# Nanobody variants against Mycobacterium leprae RimM

The target is ribosome maturation factor RimM from Mycobacterium leprae.

Target sequence: MHAHGALLELTIGRVVKAHGIGGEVVVEIRTDDPASRFCPGNILRAKDFPRGGPERRYTVVYAREHGARLLVRLAGVSDRDAADALRGSLFVIDSLDLPPIDEPDTYYDHQLEGLQVRTMMGRDVGVVAEVLHTAAGELLAVRCDSGEVLVPFVGAIVKLVSLDDGIVEIDPPKGLLDL

Starting nanobody, numbered sequentially rather than by an antibody scheme: QVQLVESGGGLVQPGGSLRLSCAASGFTPVFDDDYTSGWFRQAPGQGLEAVAAIFPGGWITYYADSVKGRFTISRDNSKNTLYLQMNSLRAEDTAVYYCAANIGAIFRLNGDMDYWGQGTLVTVSS

The predicted pose of the binder on its target:
């Protein structure tokens, strides 16, 4: 098991103001993945800035886009007075709670080339020979016994990239097992 | 039983345009969101070349380097039809063009696809 770096506390949003009378808050987005972080049911850790009051926890009821910001409804925050009390609060996560998504944005082509591709069930598919860049995203050119196949490099299909283990795991939709 | 039938081929001058169509018949809708489909071509004396592909969902496409910027693949799920718009045609584009499809998100560049058309000839000649 490799150490993945120091634990960090990351700010994912800041409460700007109350919105309306029903307890919604306007949140300034401080993360590159707000949909995942503010998903209904998630528990957010909130800290009052800069006074350093006790950490509070809030469950997301819903979040929706509001221009470049979010409108967020939190359990137990049901009126404007409660929402106003959150003004200036920072929502934080520990860095180890980040899901390993959007990994393709941090990889160079040469890091992916040569990785062994296998299915989540353990079937060997082949070896990444090349990364093809298209207007809508990337494709892995995977060299197999039967020739090269193109596999979309998207989260729906590619579930794990491990440079340490030299593998890419895929959960292919229908048809891959028919190769 | 699925039958793929290409149309729209013919003789065209260099710099011209053609639009190929591939209609699928039968009970299986092979040009829908569950299938990968594409176009291959074979020029006289040459092997089979993958030209373009469209993947499930329709968001991602592939084009061979030789046709990038000139060809556009598309499909109409409601008509079970695949298209190839070919612009700025060159003599090198002369070939028999085939449509092909298979279930899932994998496009096999060697042409090992489940369903094939019979081909339509495109001739680019002045």
């Amino acid at each position: 098991m490799h150490a993945h770096g120091a634990l960090l506390e990351l700010t994912i949003g800041r409460v700007v103001k109350a919105h309306g009378i029903g307890g919604e808050v306007v949140v300034e987005i401080r993360t590159d993945d707000p949909a995942s972080r503010f998903c209904p049911g998630n528990i957010l850790r909130a800290k009052d800035f800069p006074r350093g009051g006790p950490e509070r926890r809030y469950t997301v009821v819903y979040a929706r886009e509001h221009g470049a910001r979010l409108l967020v409804r939190l359990a137990g925050v049901s009126d404007r007075d409660a929402a106003d009390a959150l003004r200036g609060s920072l929502f934080v996560i520990d860095s180890l709670d980040l899901p390993p998504i959007d990994e393709p944005d941090t990889y160079y082509d040469h890091q992916l080339e040569g990785l062994q591709v296998r299915t989540m069930m353990g079937r060997d598919v082949g070896v990444v020979a090349e990364v093809l860049h298209t207007a809508a995203g990337e494709l892995l050119a995977v060299r197999c016994d039967s020739g090269e196949v193109l596999v979309p490099f998207v989260g729906a299909i590619v579930k794990l990239v491990s440079l340490d283990d030299g593998i890419v795991e895929i959960d292919p939709p229908k048809g891959l097992l028919d190769l | 039983q699925v039958q793929l039938v290409e149309s729209g081929g013919g003789l065209v001058q260099p710099g011209g345009s053609l639009r190929l169509s591939c209609a699928a018949s039968g009970f299986t809708p092979v040009f829908d969101d569950d299938y990968t489909s594409g176009w291959f071509r074979q020029a006289p004396g040459q092997g089979l070349e993958a030209v373009a592909a469209i993947f499930p969902g329709g968001w991602i496409t592939y084009y061979a380097d030789s046709v990038k910027g000139r060809f556009t693949i598309s499909r109409d799920n409601s008509k079970n039809t695949l298209y190839l718009q070919m612009n700025s045609l060159r003599a090198e584009d002369t070939a028999v063009y085939y449509c092909a499809a298979n279930i899932g998100a994998i496009f096999r560049l060697n042409g090992d696809m489940d369903y094939w058309g019979q081909g339509t000839l495109v001739t680019v000649s002045s």

All structures and binding effects here are inferred by computation, not measured.

## The CDR loops

The first variant is Asp34Glu/Ala105Phe, lengthening an acid in CDR1 and adding a ring in CDR3. The starting design has no reliable placement on RimM, so neither old residue has assignable contacts. The variant does just as poorly by the score and is also unplaced, leaving the start as the running best.

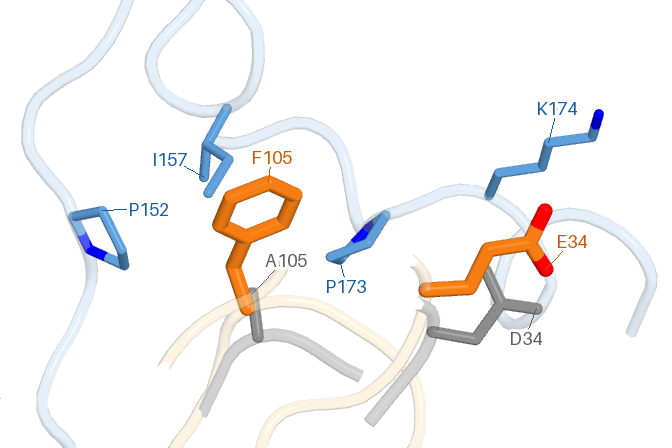
Asp34Glu/Ala105Phe, with old side chains gray, new ones orange, and target Pro152, Ile157, Pro173 and Lys174 blue. Here and below, any dashes link polar atoms that lie close in one sampled model; the discussion ignores those that don't recur across predictions.

Asp34Gln/Tyr62Leu neutralizes the same acid and trades a CDR2 ring for a branched side chain. The prediction puts it level with the start, still without a dependable binding mode.

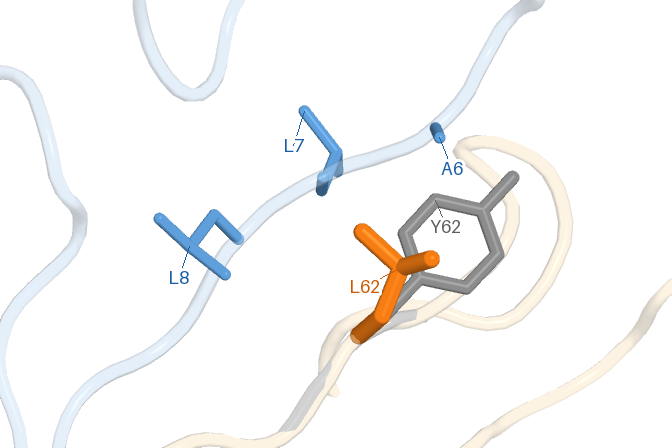
Tyr62Leu near target Ala6, Leu7 and Leu8, with the old binder overlaid on the new pose.

Ala105Ile alone adds hydrophobic bulk to CDR3. It ties with the start in silico and offers no trustworthy contacts, so none of these replacements is kept.

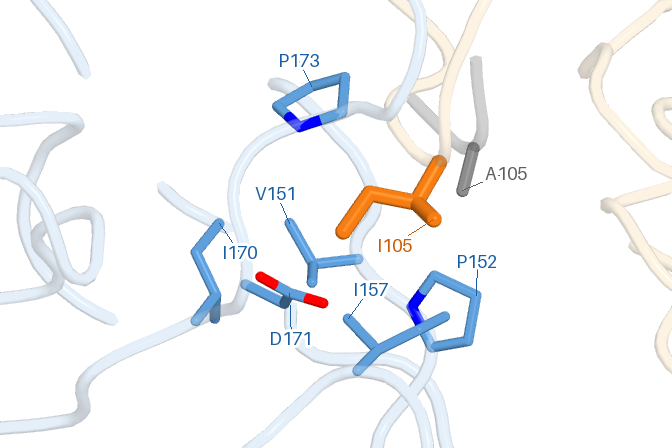
Ala105Ile among target Val151, Pro152, Ile157 and Pro173.

## CDR3 and the target strand around Val149

Ile106Leu/Arg108Tyr changes the branching of one CDR3 side chain in the unplaced start and swaps a positive charge for an aromatic ring. It comes out far ahead in the prediction and becomes the running best. Leu106 now rests against target Val149 and Val151, and Tyr108 against Val149. These hydrophobic valines plausibly suit the new pair, though this variant cannot divide the credit.

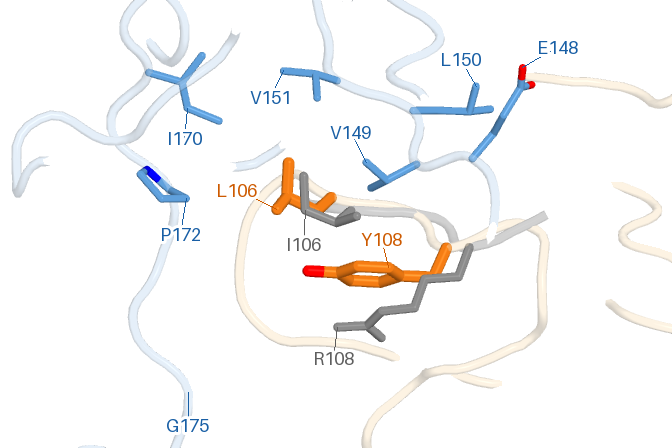
Ile106Leu/Arg108Tyr beside target Glu148, Val149, Leu150 and Val151.

Next comes Phe107Ile/Tyr108Phe. Phe107 lies against target Leu150, with a hydrogen bond between their backbones, while Tyr108 covers target Val149. The variant is far inferior by the score and loses its defined placement. Both positions stay hydrophobic, so the ring at 107, the hydroxyl at 108, or both may matter.

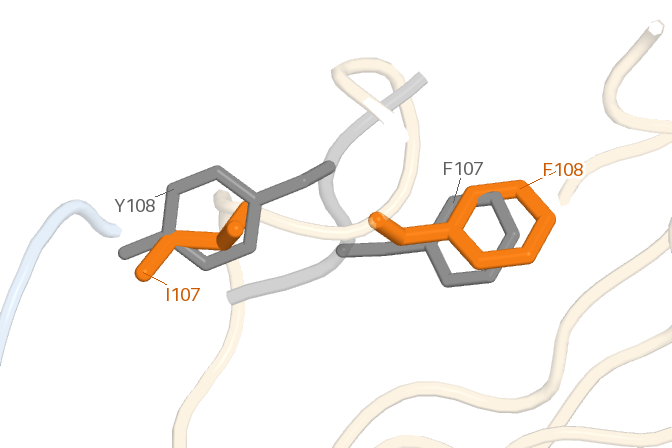
Phe107Ile/Tyr108Phe, with the old binder overlaid on the new pose and no target residue near enough to draw.

Thr36Ala/Tyr108Arg trims a CDR1 residue with no consistent target contact and restores arginine where tyrosine meets target Val149. It underperforms in silico and cannot be placed reliably. A charge beside valine is the likelier cause, although an effect of Ala36 is not excluded.

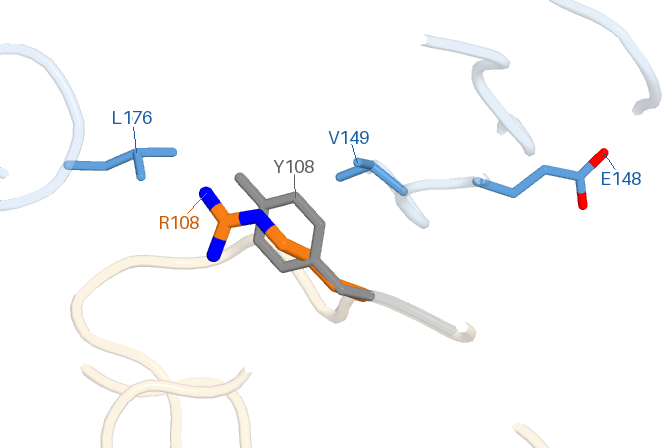
Tyr108Arg near target Glu148, Val149 and Leu176, with the old binder overlaid on the new pose.

## CDR2 near target Ala136

Trp59Asp puts a small acid in place of a large CDR2 ring that only grazes target Ala136. It is superior by the score and joins Leu106 and Tyr108 in the running best. Asp59 grazes the same alanine, so the contacts do not explain the gain.

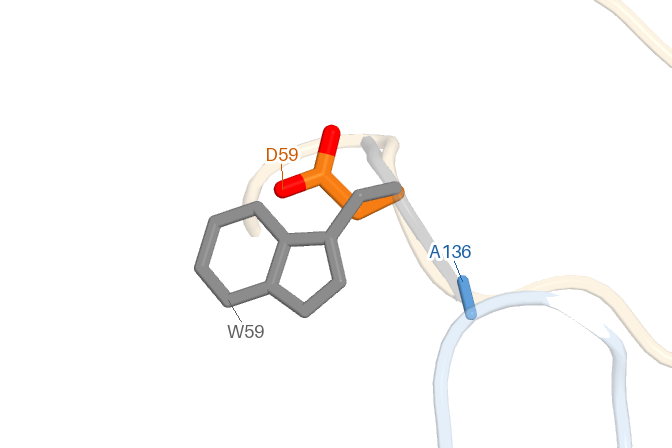
Trp59Asp next to target Ala136.

## CDR3 and the target's C-terminal region

Leu106Gln/Phe107Val alters the leucine touching target Val149, Val151 and Pro173, and the phenylalanine paired with target Leu150. This comes out far behind in the prediction, with no credible docking. A polar amide probably fits that hydrophobic patch badly, and valine may cover too little of Leu150.

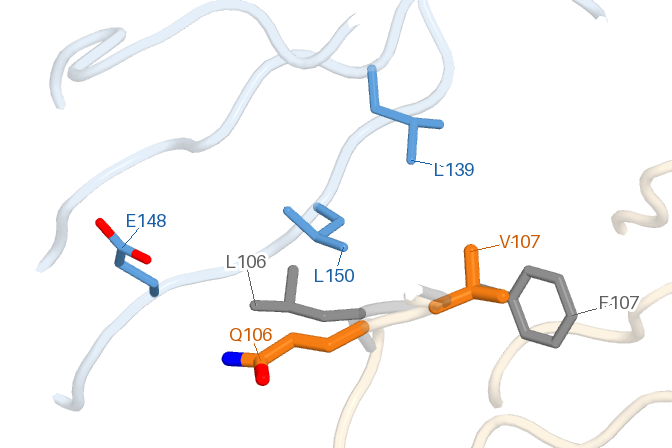
Leu106Gln/Phe107Val near target Leu139, Glu148 and Leu150, with the old binder overlaid on the new pose.

Gly104Gln/Ala105Gln enlarges two small residues: Gly104 has no lasting contact, and Ala105 touches target Pro152 and Ile157. The variant outperforms the running best in silico, and both glutamines are carried forward. Gln104 lies on target Gly175 and hydrogen-bonds to Asp178, while Gln105 meets target Ile157 and Pro173. Binder Leu106 also gains target Pro172, and binder Asp114 gains target Leu176. The longer side chains seem to help engage RimM's C-terminal segment.

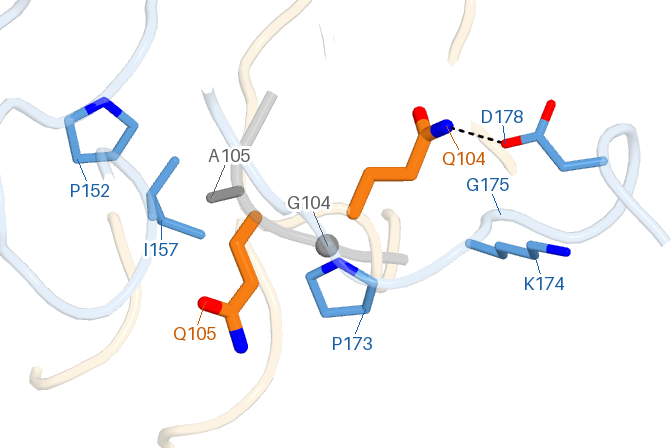
Gly104Gln/Ala105Gln with target Pro152, Ile157, Pro173, Gly175 and Asp178.

In Ile103Phe/Gln105Met, the old isoleucine only brushes target Pro173, Lys174 and Gly175, and the glutamine contacts target Ile157 and Pro173. By the score, the variant is far inferior. Phe103 reaches target Lys174, Leu177 and Leu179, and Met105 adds target Asp32, but Gln104 leaves target Gly175 and the binder's own Asp32 approaches target Glu28. The added bulk may shift the interface, bringing like charges together.

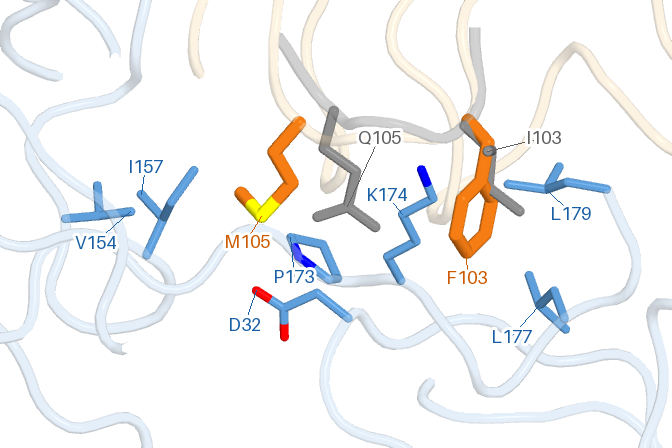
Ile103Phe/Gln105Met with target Asp32, Ile157, Pro173, Lys174, Leu177 and Leu179, the old binder overlaid on the new pose.

Ile103Glu/Gln105Gly makes the lightly touching isoleucine an acid and removes the side chain resting on target Ile157 and Pro173. The prediction is about even, and the running best stands. Glu103 hydrogen-bonds to the backbone of target Gly175, Leu176 and Leu177, whereas Gly105 only skims target Pro152 and Pro173. A gain at one position may offset a loss at the other.

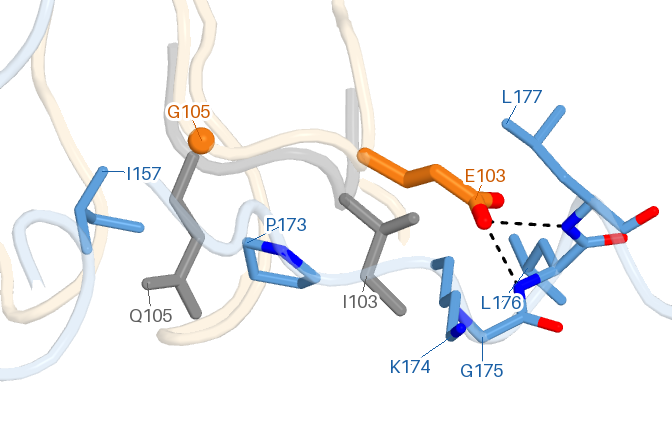
Ile103Glu/Gln105Gly with target Ile157, Pro173, Gly175, Leu176 and Leu177.

Gln104Gly alone removes the side chain contacting target Gly175 and Asp178. It underperforms heavily in silico. Glycine just brushes target Pro173 and Lys174, and binder Gln105 and Leu106 lose target Pro173 and Pro172, respectively. This isolates Gln104 as important here, probably because its hydrogen bond steadies the neighboring contacts.

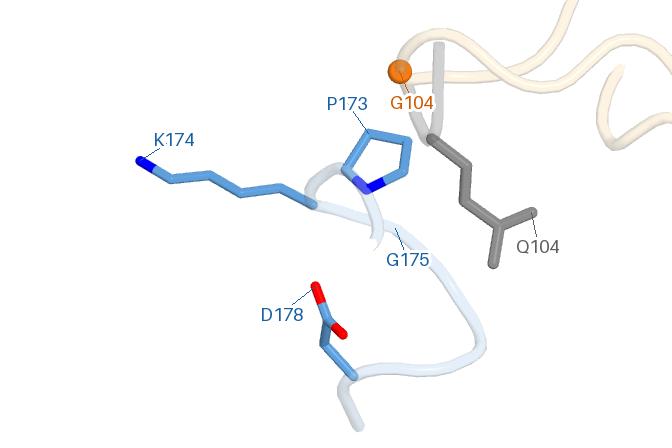
Gln104Gly beside target Pro173, Lys174, Gly175 and Asp178.

Asp114Tyr replaces a CDR3 acid that leans on target Leu176 and hydrogen-bonds to its backbone. The variant comes out behind in the prediction. Tyr114 touches target Leu177 instead, and binder Tyr115 loses target Leu176. A compact carboxylate is likely better placed to accept a backbone hydrogen bond than a long phenol.

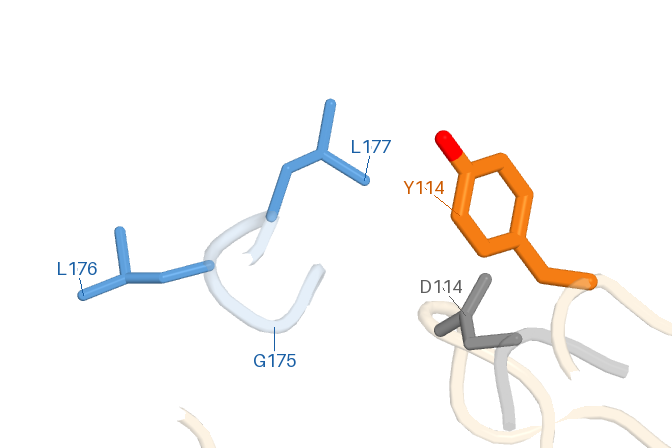
Asp114Tyr beside target Gly175, Leu176 and Leu177.

## CDR2 and the contact with target Glu148

Ile60Lys/Leu109Lys introduces two positive charges. Ile60 in CDR2 covers target Ala136, Gly137 and Leu139; Leu109 in CDR3 touches target Glu148 and Leu150 and pairs with the Glu148 backbone. The result is far inferior by the score. Lys109 keeps those contacts and even adds a salt bridge to Glu148, while Lys60 bonds to the backbone of target Ala136 but loses Leu139. The new polar contacts may not repay the cost of putting charges beside leucines.

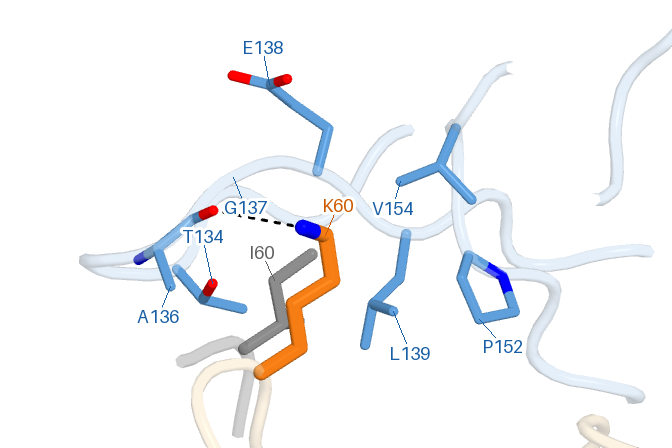
Ile60Lys near target Ala136, Gly137, Glu138 and Leu139.

Thr61Tyr/Leu109Tyr places rings at a CDR2 position that skims target Thr134 and Leu139, and at the leucine on target Glu148 and Leu150. It falls far behind in the prediction, and its placement becomes uncertain. Crowding by either ring is a possible reason.

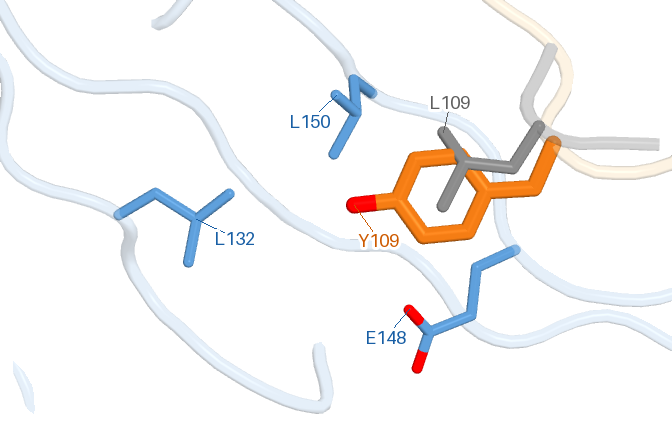
Leu109Tyr near target Leu132, Glu148 and Leu150.

## Across the CDR3 face

Leu106Tyr/Asp114Val changes the leucine on target Val149, Val151 and Pro172, along with the acid bonded to target Leu176. In silico, it underperforms by a wide margin. Tyr106 keeps both valines, reaches target Ile170 and Pro173, and bonds to the Asp171 backbone, but Val114 makes no stable contact and Gln104 loses target Gly175. Either the larger ring or the missing carboxylate could be responsible.

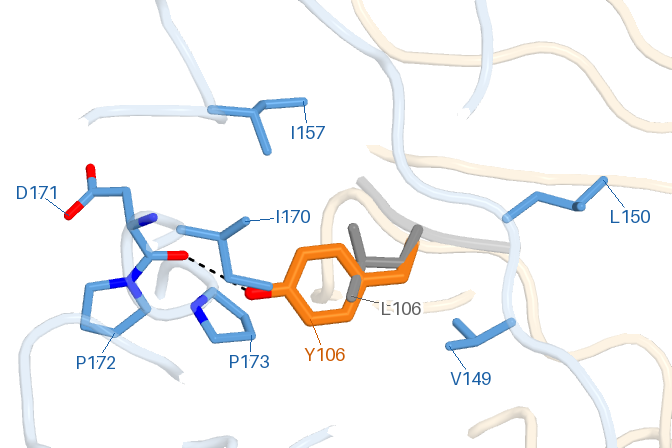
Leu106Tyr among target Val149, Ile170, Asp171, Pro172 and Pro173.

Gln104Gly/Asn110Asp removes the glutamine at target Gly175 and Asp178 and puts an acid where asparagine bonds to the backbone of target Ser146. It is markedly inferior by the score. Asp110 still hydrogen-bonds to that serine, while Gly104 has no persistent contact. Since Gln104Gly alone is already very costly, little can be concluded about Asp110.

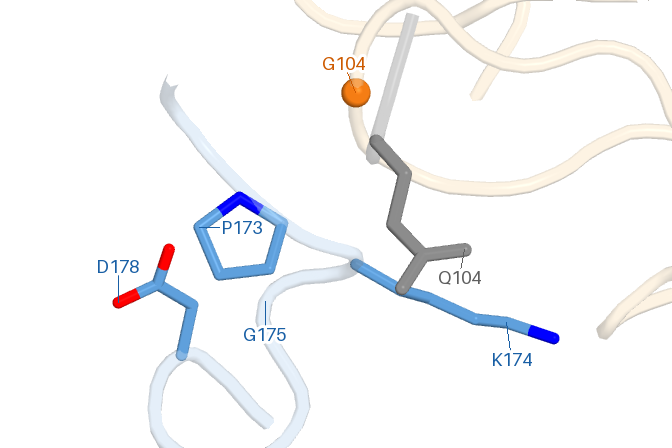
Gln104Gly with target Pro173, Lys174, Gly175 and Asp178.

Tyr108Leu exchanges the ring on target Val149 for a smaller aliphatic side chain. It comes out far behind in the prediction. Leu108 still touches that valine, but binder Asp114 and Tyr115 lose target Leu176, and Gln105 loses target Ile157. Tyrosine may therefore help position the wider interface.

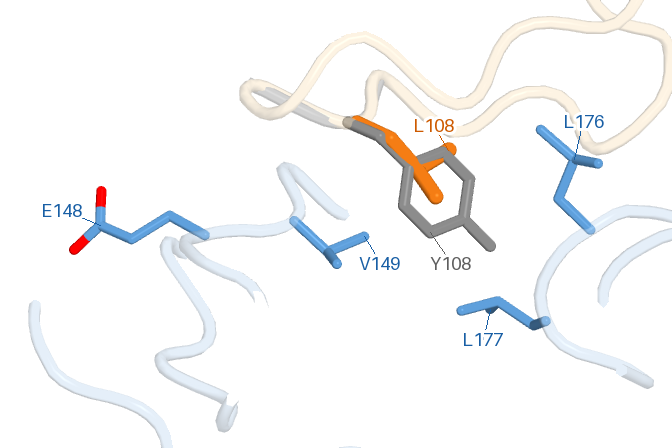
Tyr108Leu near target Glu148, Val149, Leu176 and Leu177.

## The whole interface

The overall best carries Trp59Asp/Gly104Gln/Ala105Gln/Ile106Leu/Arg108Tyr. It far outperforms the start in silico, with moderate confidence in its predicted interface.

Final sequence: QVQLVESGGGLVQPGGSLRLSCAASGFTPVFDDDYTSGWFRQAPGQGLEAVAAIFPGGDITYYADSVKGRFTISRDNSKNTLYLQMNSLRAEDTAVYYCAANIQQLFYLNGDMDYWGQGTLVTVSS

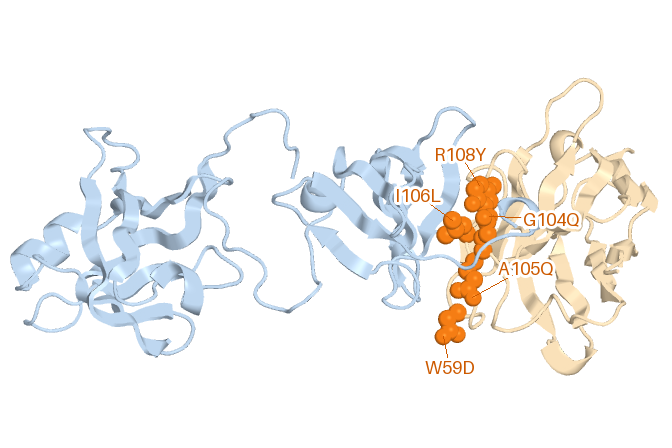
The final complex, with the target pale blue, the binder pale orange, and side chains that differ from the start as orange spheres.

The predictions favor a CDR3 that runs along RimM's strand from Glu148 to Val151, pairing backbones through binder Phe107 and Leu109. The preferred side chains there are leucine at 106 and 109, phenylalanine at 107 and tyrosine at 108, though only the tyrosine is tested alone. They also favor hydrogen bonds to the target's C-terminal segment, from an amide at 104 to target Asp178 and from a short acid at 114 to the backbone of target Leu176. In CDR2, hydrophobic Phe55, Ile60 and Tyr62 cover a patch that includes target Leu132, Leu139 and Leu150, while peripheral position 59 does better with aspartate than tryptophan.

The predictions disfavor glycine at 104, leucine at 108 and tyrosine at 114. Paired replacements also caution against charges at the hydrophobic contacts, smaller side chains at 107, and rings at 103, 106 or 109. An added salt bridge or hydrogen bond does not ensure better predicted binding when existing contacts are lost along with it.